A phenylalanine on a helix near the end of the chain, flanked by strands and proline-rich loops, marks this site on phosphoribosylglycinamide formyltransferase from Actinomycetota. The binder is a nanobody. All structures and binding changes are computed rather than measured, reflecting how a structure prediction model rates each mutant's interface.

Target: MSARLVVLASGWGSNAQSIINAEKAQLLDVQVVGVVSNHLDAFVLTRARDAAIPAFHVGREEGEDRHTYDSRLAHVVKALKPEVVVLAGWMRILSNHFITAVGAPIINVHPALPGEFAGTQAIERAFAERDSGRASSGVMVHLVPDEGVDDGPVLGTTVVPILESDMLEDFATRMHQAEHHLLVNVLSQFTATISHLSS

Starting nanobody: QVQLQESGGGLVQPGGSLRLSCAASGFTFRAFVDSWVRQAPGEGREWVSSILGNGGVAYYADSVKGRFTIARDNVKNTLYLLMDSLKSDDTAVYYCARYELRTGRISWGQGTQVTVSS

Structure prediction before any mutation:
């Protein structure tokens, strides 16, 4: 019995694609029941459609406050009956209202190690510290229990080196590959735990 | 509702050891992730360790790897943090937390003070 998974993403969606690929290859015992984006033109929606996965755009309406938007978003996500929600490049902070209303575990992937480079452009910010001697960064997958930014309970990490010969694009590629691999591995363990305990 | 209560904190010299306990009572579903989180005066909360599943998979912050061990006794419904080689930087209030996988809700303990001082 496959775990029902909903993916939230704001852009290109390479992490969402890695989940879709793992589902198709039966490396994950999940059913991706929806991909939701806050941007109508996000490529992640195209990836979902190409994989015959329902794609949903839930954009903020002009003048809409955060609580009203989060209620609309939660309504869409809840209707898909997720057993896990994955934030895979979702660029908005989820409110406690959304988190409580969805009532399913929420997992985020972030291209930094715990306690480092919270928020946006973490890859670029880590790379800029190469000039100050930084030799590595990393990626993490963590739970999202509240409105905290990148600070929930950690479910996995991978250290990623910054090489002296790297251009930013080289490092970013290595980081994204680590994100894809870590996210699928954590989801495999996590969904197996959910399936075992719900029977 | 699950209720969490920490114990085992206290004053210890650098290099010393402590074992923290977190007793869980009340209703909870069987699927959860337990964590230790600490907060030093004037600082934000810092994640320390998590344990997934039936105690088989554990994760640690880099600052505590090799010194701290998280463990769970499912019969006693008790979470432990075994702290060795304590340093002054480990001084904090330590909280346990339980994240319920079925609901996505987190419950927090009241905290126990650990002070590492020469």
């Amino acid at each position: 019995m496959s775990a029902r998974l909903v993916v939230l993403a704001s852009g290109w969606g390479s992490n969402a694609q890695s989940i879709i690929n793992a589902e198709k290859a039966q490396l994950l015992d999940v059913q991706v029941v929806g991909v939701v984006s806050n941007h109508l033109d996000a490529f992640v929606l195209t990836r979902a459609r190409d994989a015959a996965i329902p794609a949903f755009h839930v954009g903020r309406e002009e003048g809409e406050d955060r609580h009203t938007y989060d209620s609309r978003l939660a309504h869409v996500v809840k209707a898909l009956k997720p057993e896990v929600v994955v934030l895979a490049g979702w660029m908005r902070i989820l409110s406690n209202h959304f988190i409580t209303a969805v009532g399913a575990p929420i997992i985020n992937v972030h291209p930094a190690l715990p306690g480092e480079f919270a928020g946006t452009q973490a890859i670029e910010r880590a790379f800029a510290e190469r000039d100050s001697g930084r030799a590595s960064s990393g990626v993490m997958v963590h739970l999202v229990p509240d409105e905290g930014v990148d600070d929930g309970p950690v479910l996995g990490t991978t250290v990623v080196p910054i090489l002296e010969s790297d251009m930013l694009e080289d490092f970013a590629t290595r980081m994204h590959q680590a994100e894809h691999h870590l996210l699928v591995n954590v989801l495999s363990q996590f969904t197996a735990t959910i399936s075992h305990l719900s029977s | 509702q699950v209720q969490l209560q920490e114990s085992g904190g206290g004053l210890v010299q650098p290099g010393g050891s402590l074992r923290l306990s977190c007793a869980a009572s009340g209703f909870t579903f069987r699927a959860f992730v337990d964590s230790w989180v600490r907060q030093a005066p004037g600082e934000g909360r810092e994640w320390v360790s998590s344990i997934l599943g039936n105690g088989g998979v554990a994760y640690y912050a880099d600052s505590v790897k090799g010194r701290f061990t998280i463990a769970r006794d499912n019969v006693k419904n008790t979470l432990y943090l075994l702290m060795d080689s304590l340093k002054s930087d480990d001084t904090a209030v330590y909280y346990c937390a339980r994240y319920e996988l079925r609901t996505g809700r987190i419950s927090w303990g009241q905290g126990t003070q650990v002070t590492v001082s020469s």

Each mutant is made from and compared with the reference, the best design so far. Numbering is sequential along each chain, with no antibody scheme, and residues belong to the binder unless marked as the target's.

Q: What does Tyr99→Ile do in CDR3?

A: It is predicted to weaken binding greatly. The tyrosine lies against target Pro105, Leu143 and Pro145 and hydrogen-bonds to the backbone of target Ile106. With isoleucine, the nanobody cannot be placed reliably, perhaps because a short, branched side chain cannot span this patch.

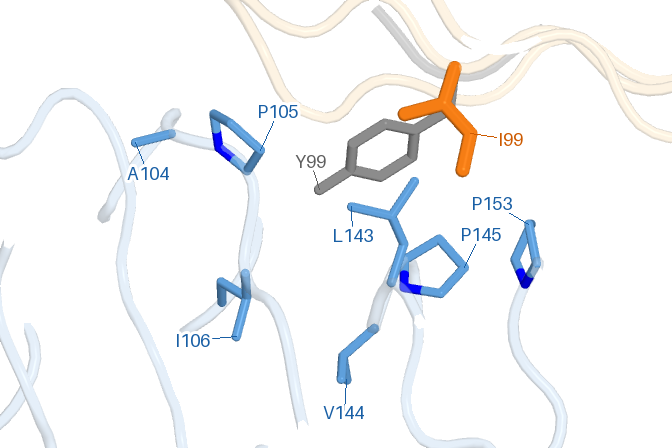
Tyr99→Ile near target Pro105, Leu143 and Pro145, with the old side chain gray, the new one orange and target residues blue. Each close-up shows one of several predicted models, with close polar atoms joined by dashes; the text counts only contacts that most of the models share.

Q: How does Gly53→Ser/Ile106→Leu fare?

A: Predicted binding strengthens greatly, and this becomes the reference. Leu106 keeps isoleucine's contact with target Pro145 and adds target Pro153, while Ser53 only grazes the helix. Two hydrogen bonds disappear elsewhere, but Asn54 gains one to target Thr193, and Leu52 meets target Gln189. Either substitution could be responsible.

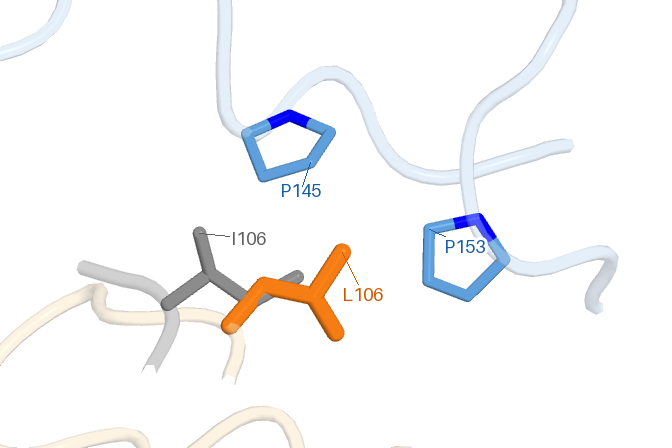
Ile106→Leu beside target Pro145 and Pro153.

Q: What about Phe32→Leu/Leu52→Val/Leu106→Gly?

A: Much weaker binding is predicted. Position 32 lets go of target Phe190, Thr193, Ile194 and Leu197, and Gly106 loses both prolines. Val52 touches target Thr193 instead of Gln189, and the pose shifts. The smaller side chains probably leave hydrophobic surface uncovered.

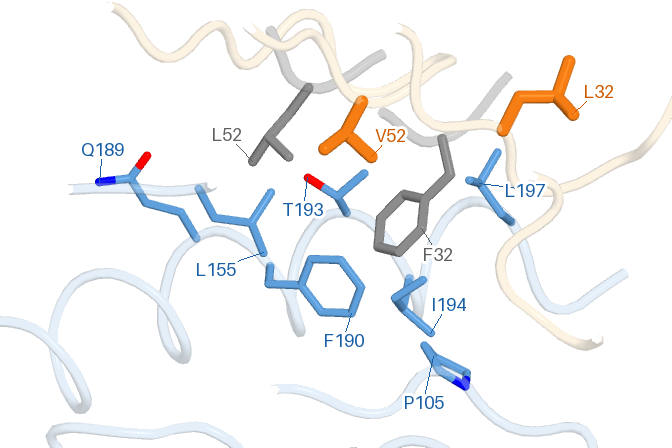
Leu52→Val and Phe32→Leu near target Gln189, Phe190 and Thr193.

Q: What follows from Tyr59→Phe/Leu101→Ser?

A: The pair is predicted to weaken binding. Phe59 still rests on the strand but has no hydroxyl to bond with the backbone of target Leu155. Small, polar Ser101 gives up leucine's packing against target Pro105, Ile194 and Leu197. Both losses may matter.

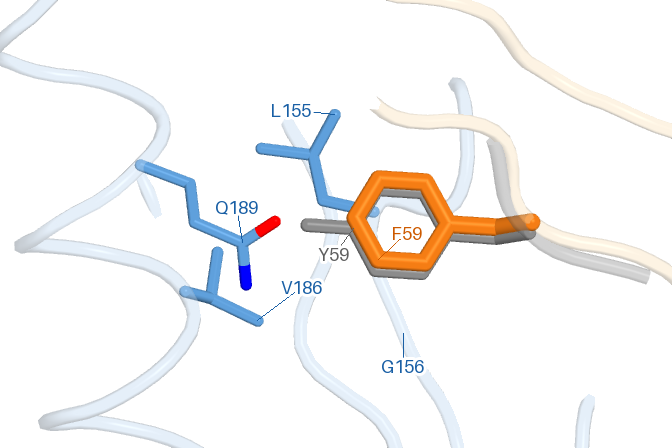
Tyr59→Phe beside target Leu155 and Gly156.

Q: And Tyr59→Met/Leu106→Tyr?

A: Modelled binding weakens sharply. Both new side chains keep the old packing partners, but the hydrogen bond to target Leu155 goes again, and Tyr99 leaves target Pro105. These losses may explain only part of so large a drop.

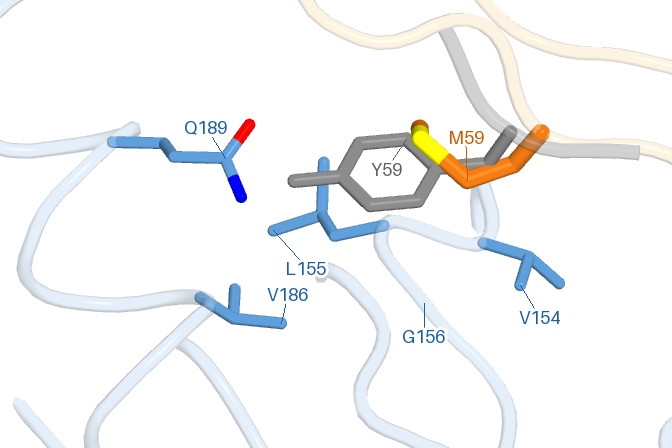
Tyr59→Met near target Val154, Leu155 and Gly156.

Q: What does Ser50→Phe/Leu52→Met/Tyr99→Leu do?

A: It is predicted to weaken binding severely, leaving no dependable pose. Phenylalanine cannot make Ser50's hydrogen bond to the backbone of target Val154, and Leu99 may fit the tyrosine's patch poorly. Their effects cannot be separated from that of Met52.

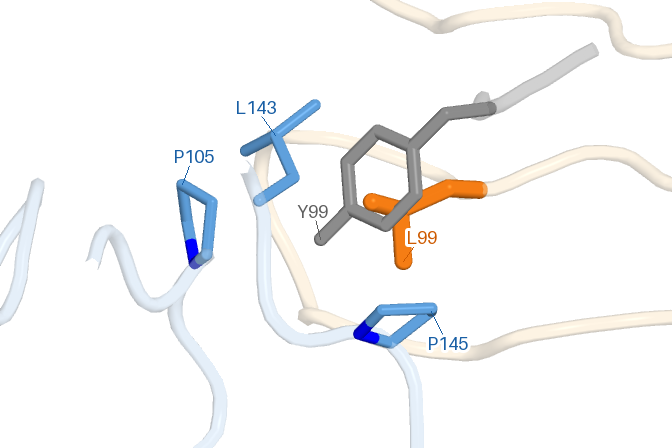
Tyr99→Leu among target Pro105, Leu143 and Pro145.

Q: How does Arg30→Lys/Ser53→Asn compare?

A: Predicted binding is essentially unchanged, so the reference stays. Lysine, long and positively charged like arginine, still leans on target Leu197. Asn53, like serine, only brushes the helix.

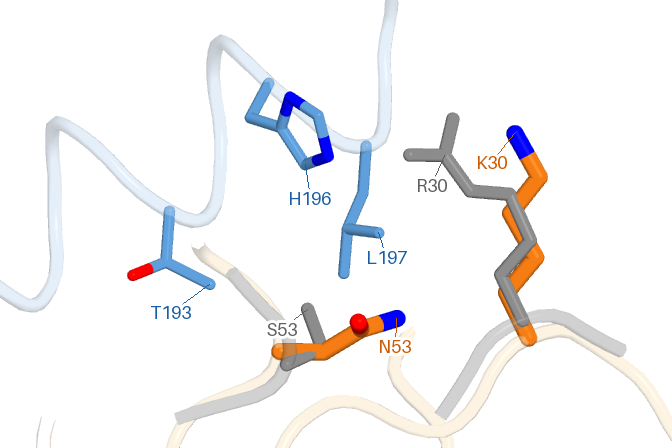
Arg30→Lys and Ser53→Asn near target Thr193, His196 and Leu197.

Q: What happens with Leu52→Phe/Tyr99→Val?

A: Binding is expected to weaken greatly, and the model finds no convincing placement. Valine may fall short of the tyrosine's patch, as isoleucine seems to, though a bulkier Phe52 beside target Gln189 could contribute.

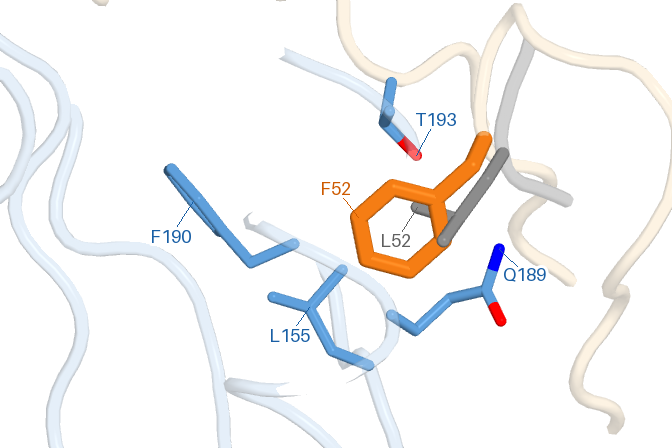
Leu52→Phe near target Leu155, Gln189, Phe190 and Thr193.

Q: What about Ser35→Gly/Leu101→Ile?

A: Predicted binding is far weaker, with the pose uncertain. In the reference, Ser35 merely skims target Pro153, whereas Leu101 sits against target Pro105, Ile194 and Leu197. Branching nearer the backbone might spoil that fit, or glycine might loosen the nanobody.

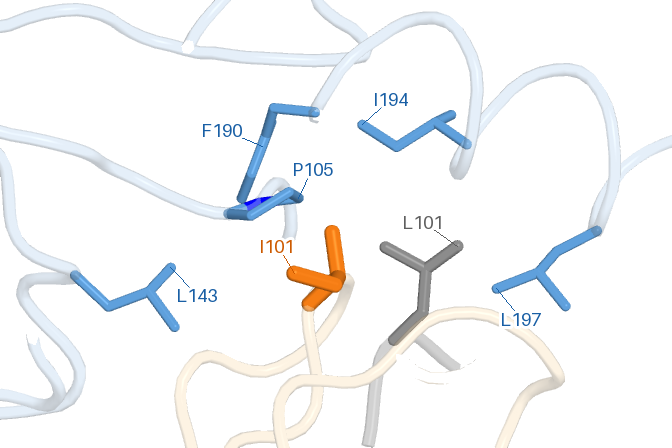
Leu101→Ile, laid onto the reference pose, near target Pro105, Ile194 and Leu197.

Q: How does Phe32→Asp/Asn54→Thr fare?

A: This mutant is predicted to bind more weakly. Asp32 loses the ring's contacts with the helix, whose largely nonpolar face probably suits a charge poorly. Thr54 trades the hydrogen bond to target Thr193 for contact with target His196.

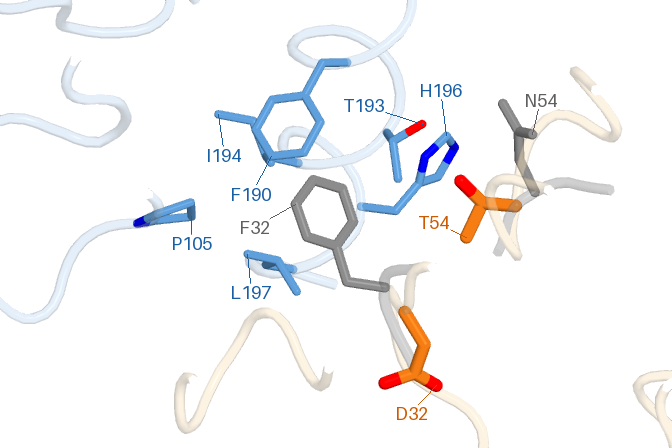
Asn54→Thr and Phe32→Asp near target Phe190, Thr193 and His196.

Q: What comes of Phe32→Tyr/Tyr99→Ala/Leu101→Phe?

A: Computed binding weakens drastically, and no reliable pose emerges. Alanine removes most of the side chain covering target Leu143, while the other substitutions add bulk near the helix. Any of the three could contribute.

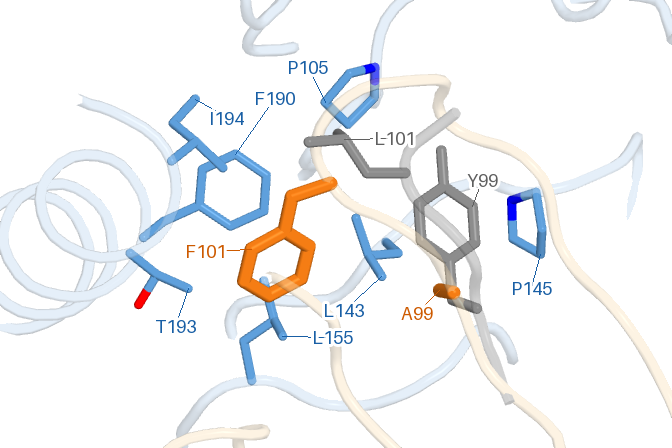
Leu101→Phe and Tyr99→Ala near target Pro105, Leu143 and Phe190.

Q: What does Ala58→Leu do in CDR2?

A: It is predicted to strengthen binding, and is carried forward. Alanine makes no lasting contact, whereas leucine reaches target Leu155 and Gln189, plausibly burying more surface between strand and helix. Leu52 also gains target Thr193, although Arg30 leaves target Leu197. Here a single substitution earns the credit.

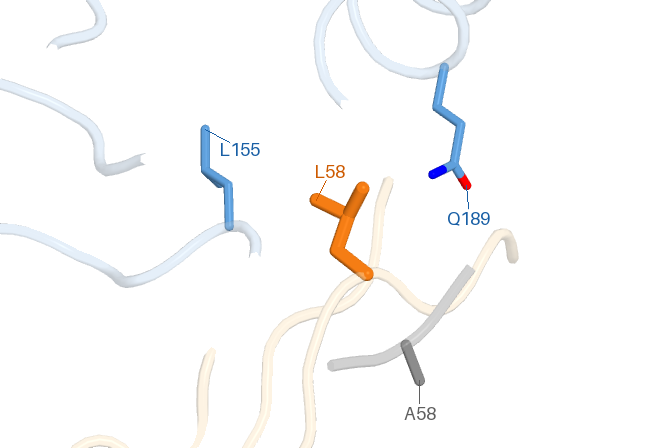
Ala58→Leu beside target Leu155 and Gln189.

Q: And Leu106→Phe?

A: Modelled binding holds about level, and leucine stays. The ring meets the same target residues, Pro145 and Pro153, suggesting that they accept a larger hydrophobic partner without rewarding it.

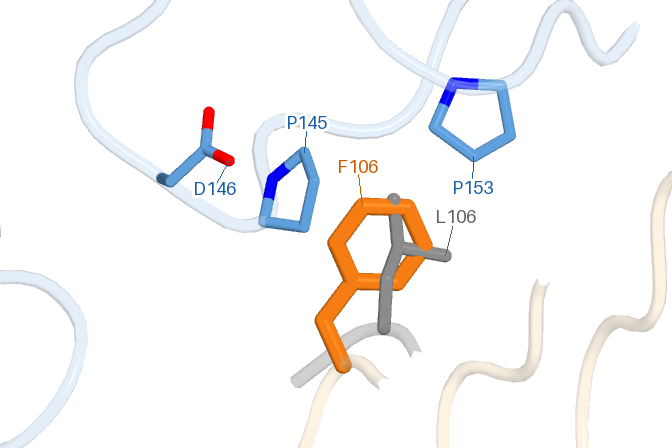
Leu106→Phe near target Pro145, Asp146 and Pro153.

Q: How does Phe32→Tyr/Val57→Ile/Tyr99→Phe compare?

A: Little change in binding is predicted, and the reference stands. Phe99 keeps tyrosine's packing partners, so the hydroxyl appears dispensable here. Ile57, like valine, hardly reaches target Gln189. Tyr32 loses hold of the helix, a loss perhaps offset by Leu101 meeting target Phe190.

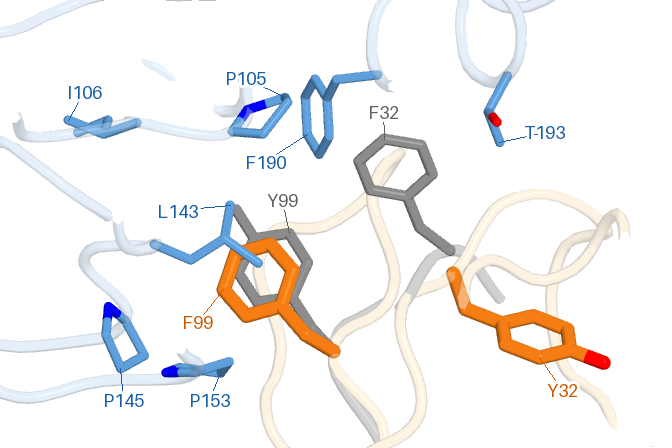
Tyr99→Phe and Phe32→Tyr near target Pro105, Leu143, Pro145 and Phe190.

Q: What happens with Phe32→Tyr/Leu52→Met/Tyr99→Met?

A: Together they are predicted to weaken binding. Tyr32 again disengages, Met52 exchanges target Gln189 for Phe190, and Met99 exchanges target Pro105 for Pro153. Framework Trp47 also loses its hydrogen bonds to the backbone of target Asp151 and Gly152, so the cost may be spread across the interface.

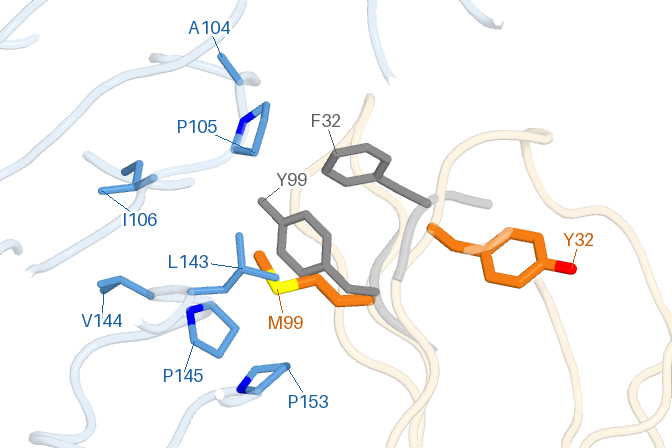
Tyr99→Met and Phe32→Tyr with target Pro105, Leu143, Pro145 and Pro153.

Q: What about Tyr99→Met/Thr103→Asn/Gly104→Ala?

A: Stronger binding is predicted, and all three enter the reference. Flexible Met99 here preserves the tyrosine's packing. Asn103 brushes target Gly103, while Ala104's new methyl group settles against target Ile99 and Gly103. That added contact may help, but no mutant isolates it.

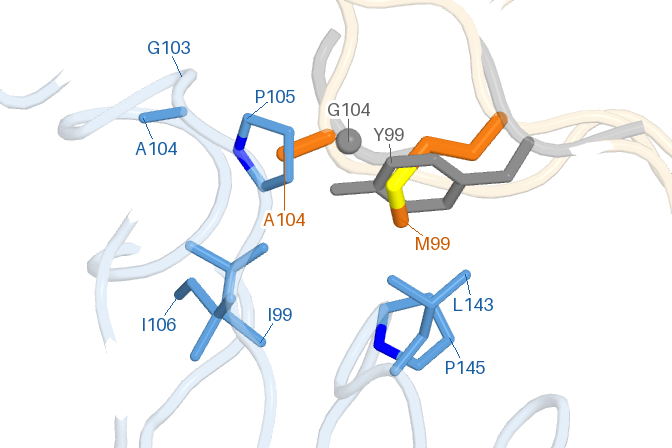
Tyr99→Met and Gly104→Ala near target Ile99, Gly103, Pro105 and Leu143.

Q: How does Phe32→Tyr/Leu58→Phe fare?

A: Predicted binding weakens steeply. Tyr32 loses the phenylalanine's contacts, while Phe58 keeps leucine's and adds target Phe190, which Val33 now leaves. Since Tyr32 also occurs in a neutral mutant, crowding by Phe58 is a plausible contributor.

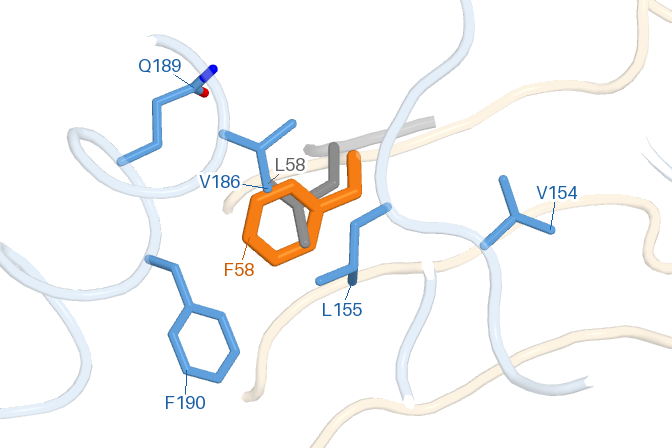
Leu58→Phe near target Leu155, Gln189 and Phe190.

The best design overall carries Gly53→Ser/Ala58→Leu/Tyr99→Met/Thr103→Asn/Gly104→Ala/Ile106→Leu. Its interface is confidently modelled, and it is predicted to bind far more strongly than the start.

Final nanobody: QVQLQESGGGLVQPGGSLRLSCAASGFTFRAFVDSWVRQAPGEGREWVSSILSNGGVLYYADSVKGRFTIARDNVKNTLYLLMDSLKSDDTAVYYCARMELRNARLSWGQGTQVTVSS

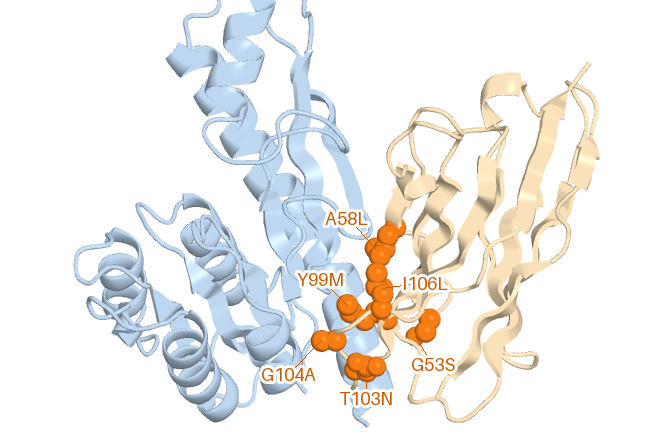
The final complex, with the target pale blue, the binder pale orange and side chains that differ from the start as orange spheres.

The predictions favor a closely fitted hydrophobic surface. Phe32, Leu52 and Leu101 cover the target helix around Phe190, Leu58 links that helix to target Leu155, and Ala104 reaches target Ile99. Position 99 suits an aromatic ring or, in the right company, methionine across target Pro105, Leu143 and Pro145. Position 106 takes leucine or phenylalanine against the loop prolines.

They also favor polar groups with definite partners: Ser50 and Trp47 with the target backbone, Asn54 with target Thr193, and Arg45 in a salt bridge with target Asp151. Tyrosine remains the preferred choice at 59, although its hydrogen bond is absent from the final model.

The predictions argue against small or branched aliphatic side chains at 99 and, on the less certain evidence of combined substitutions, against shrinking 32, 101 or 106 or placing rings at 50, 52 or 58.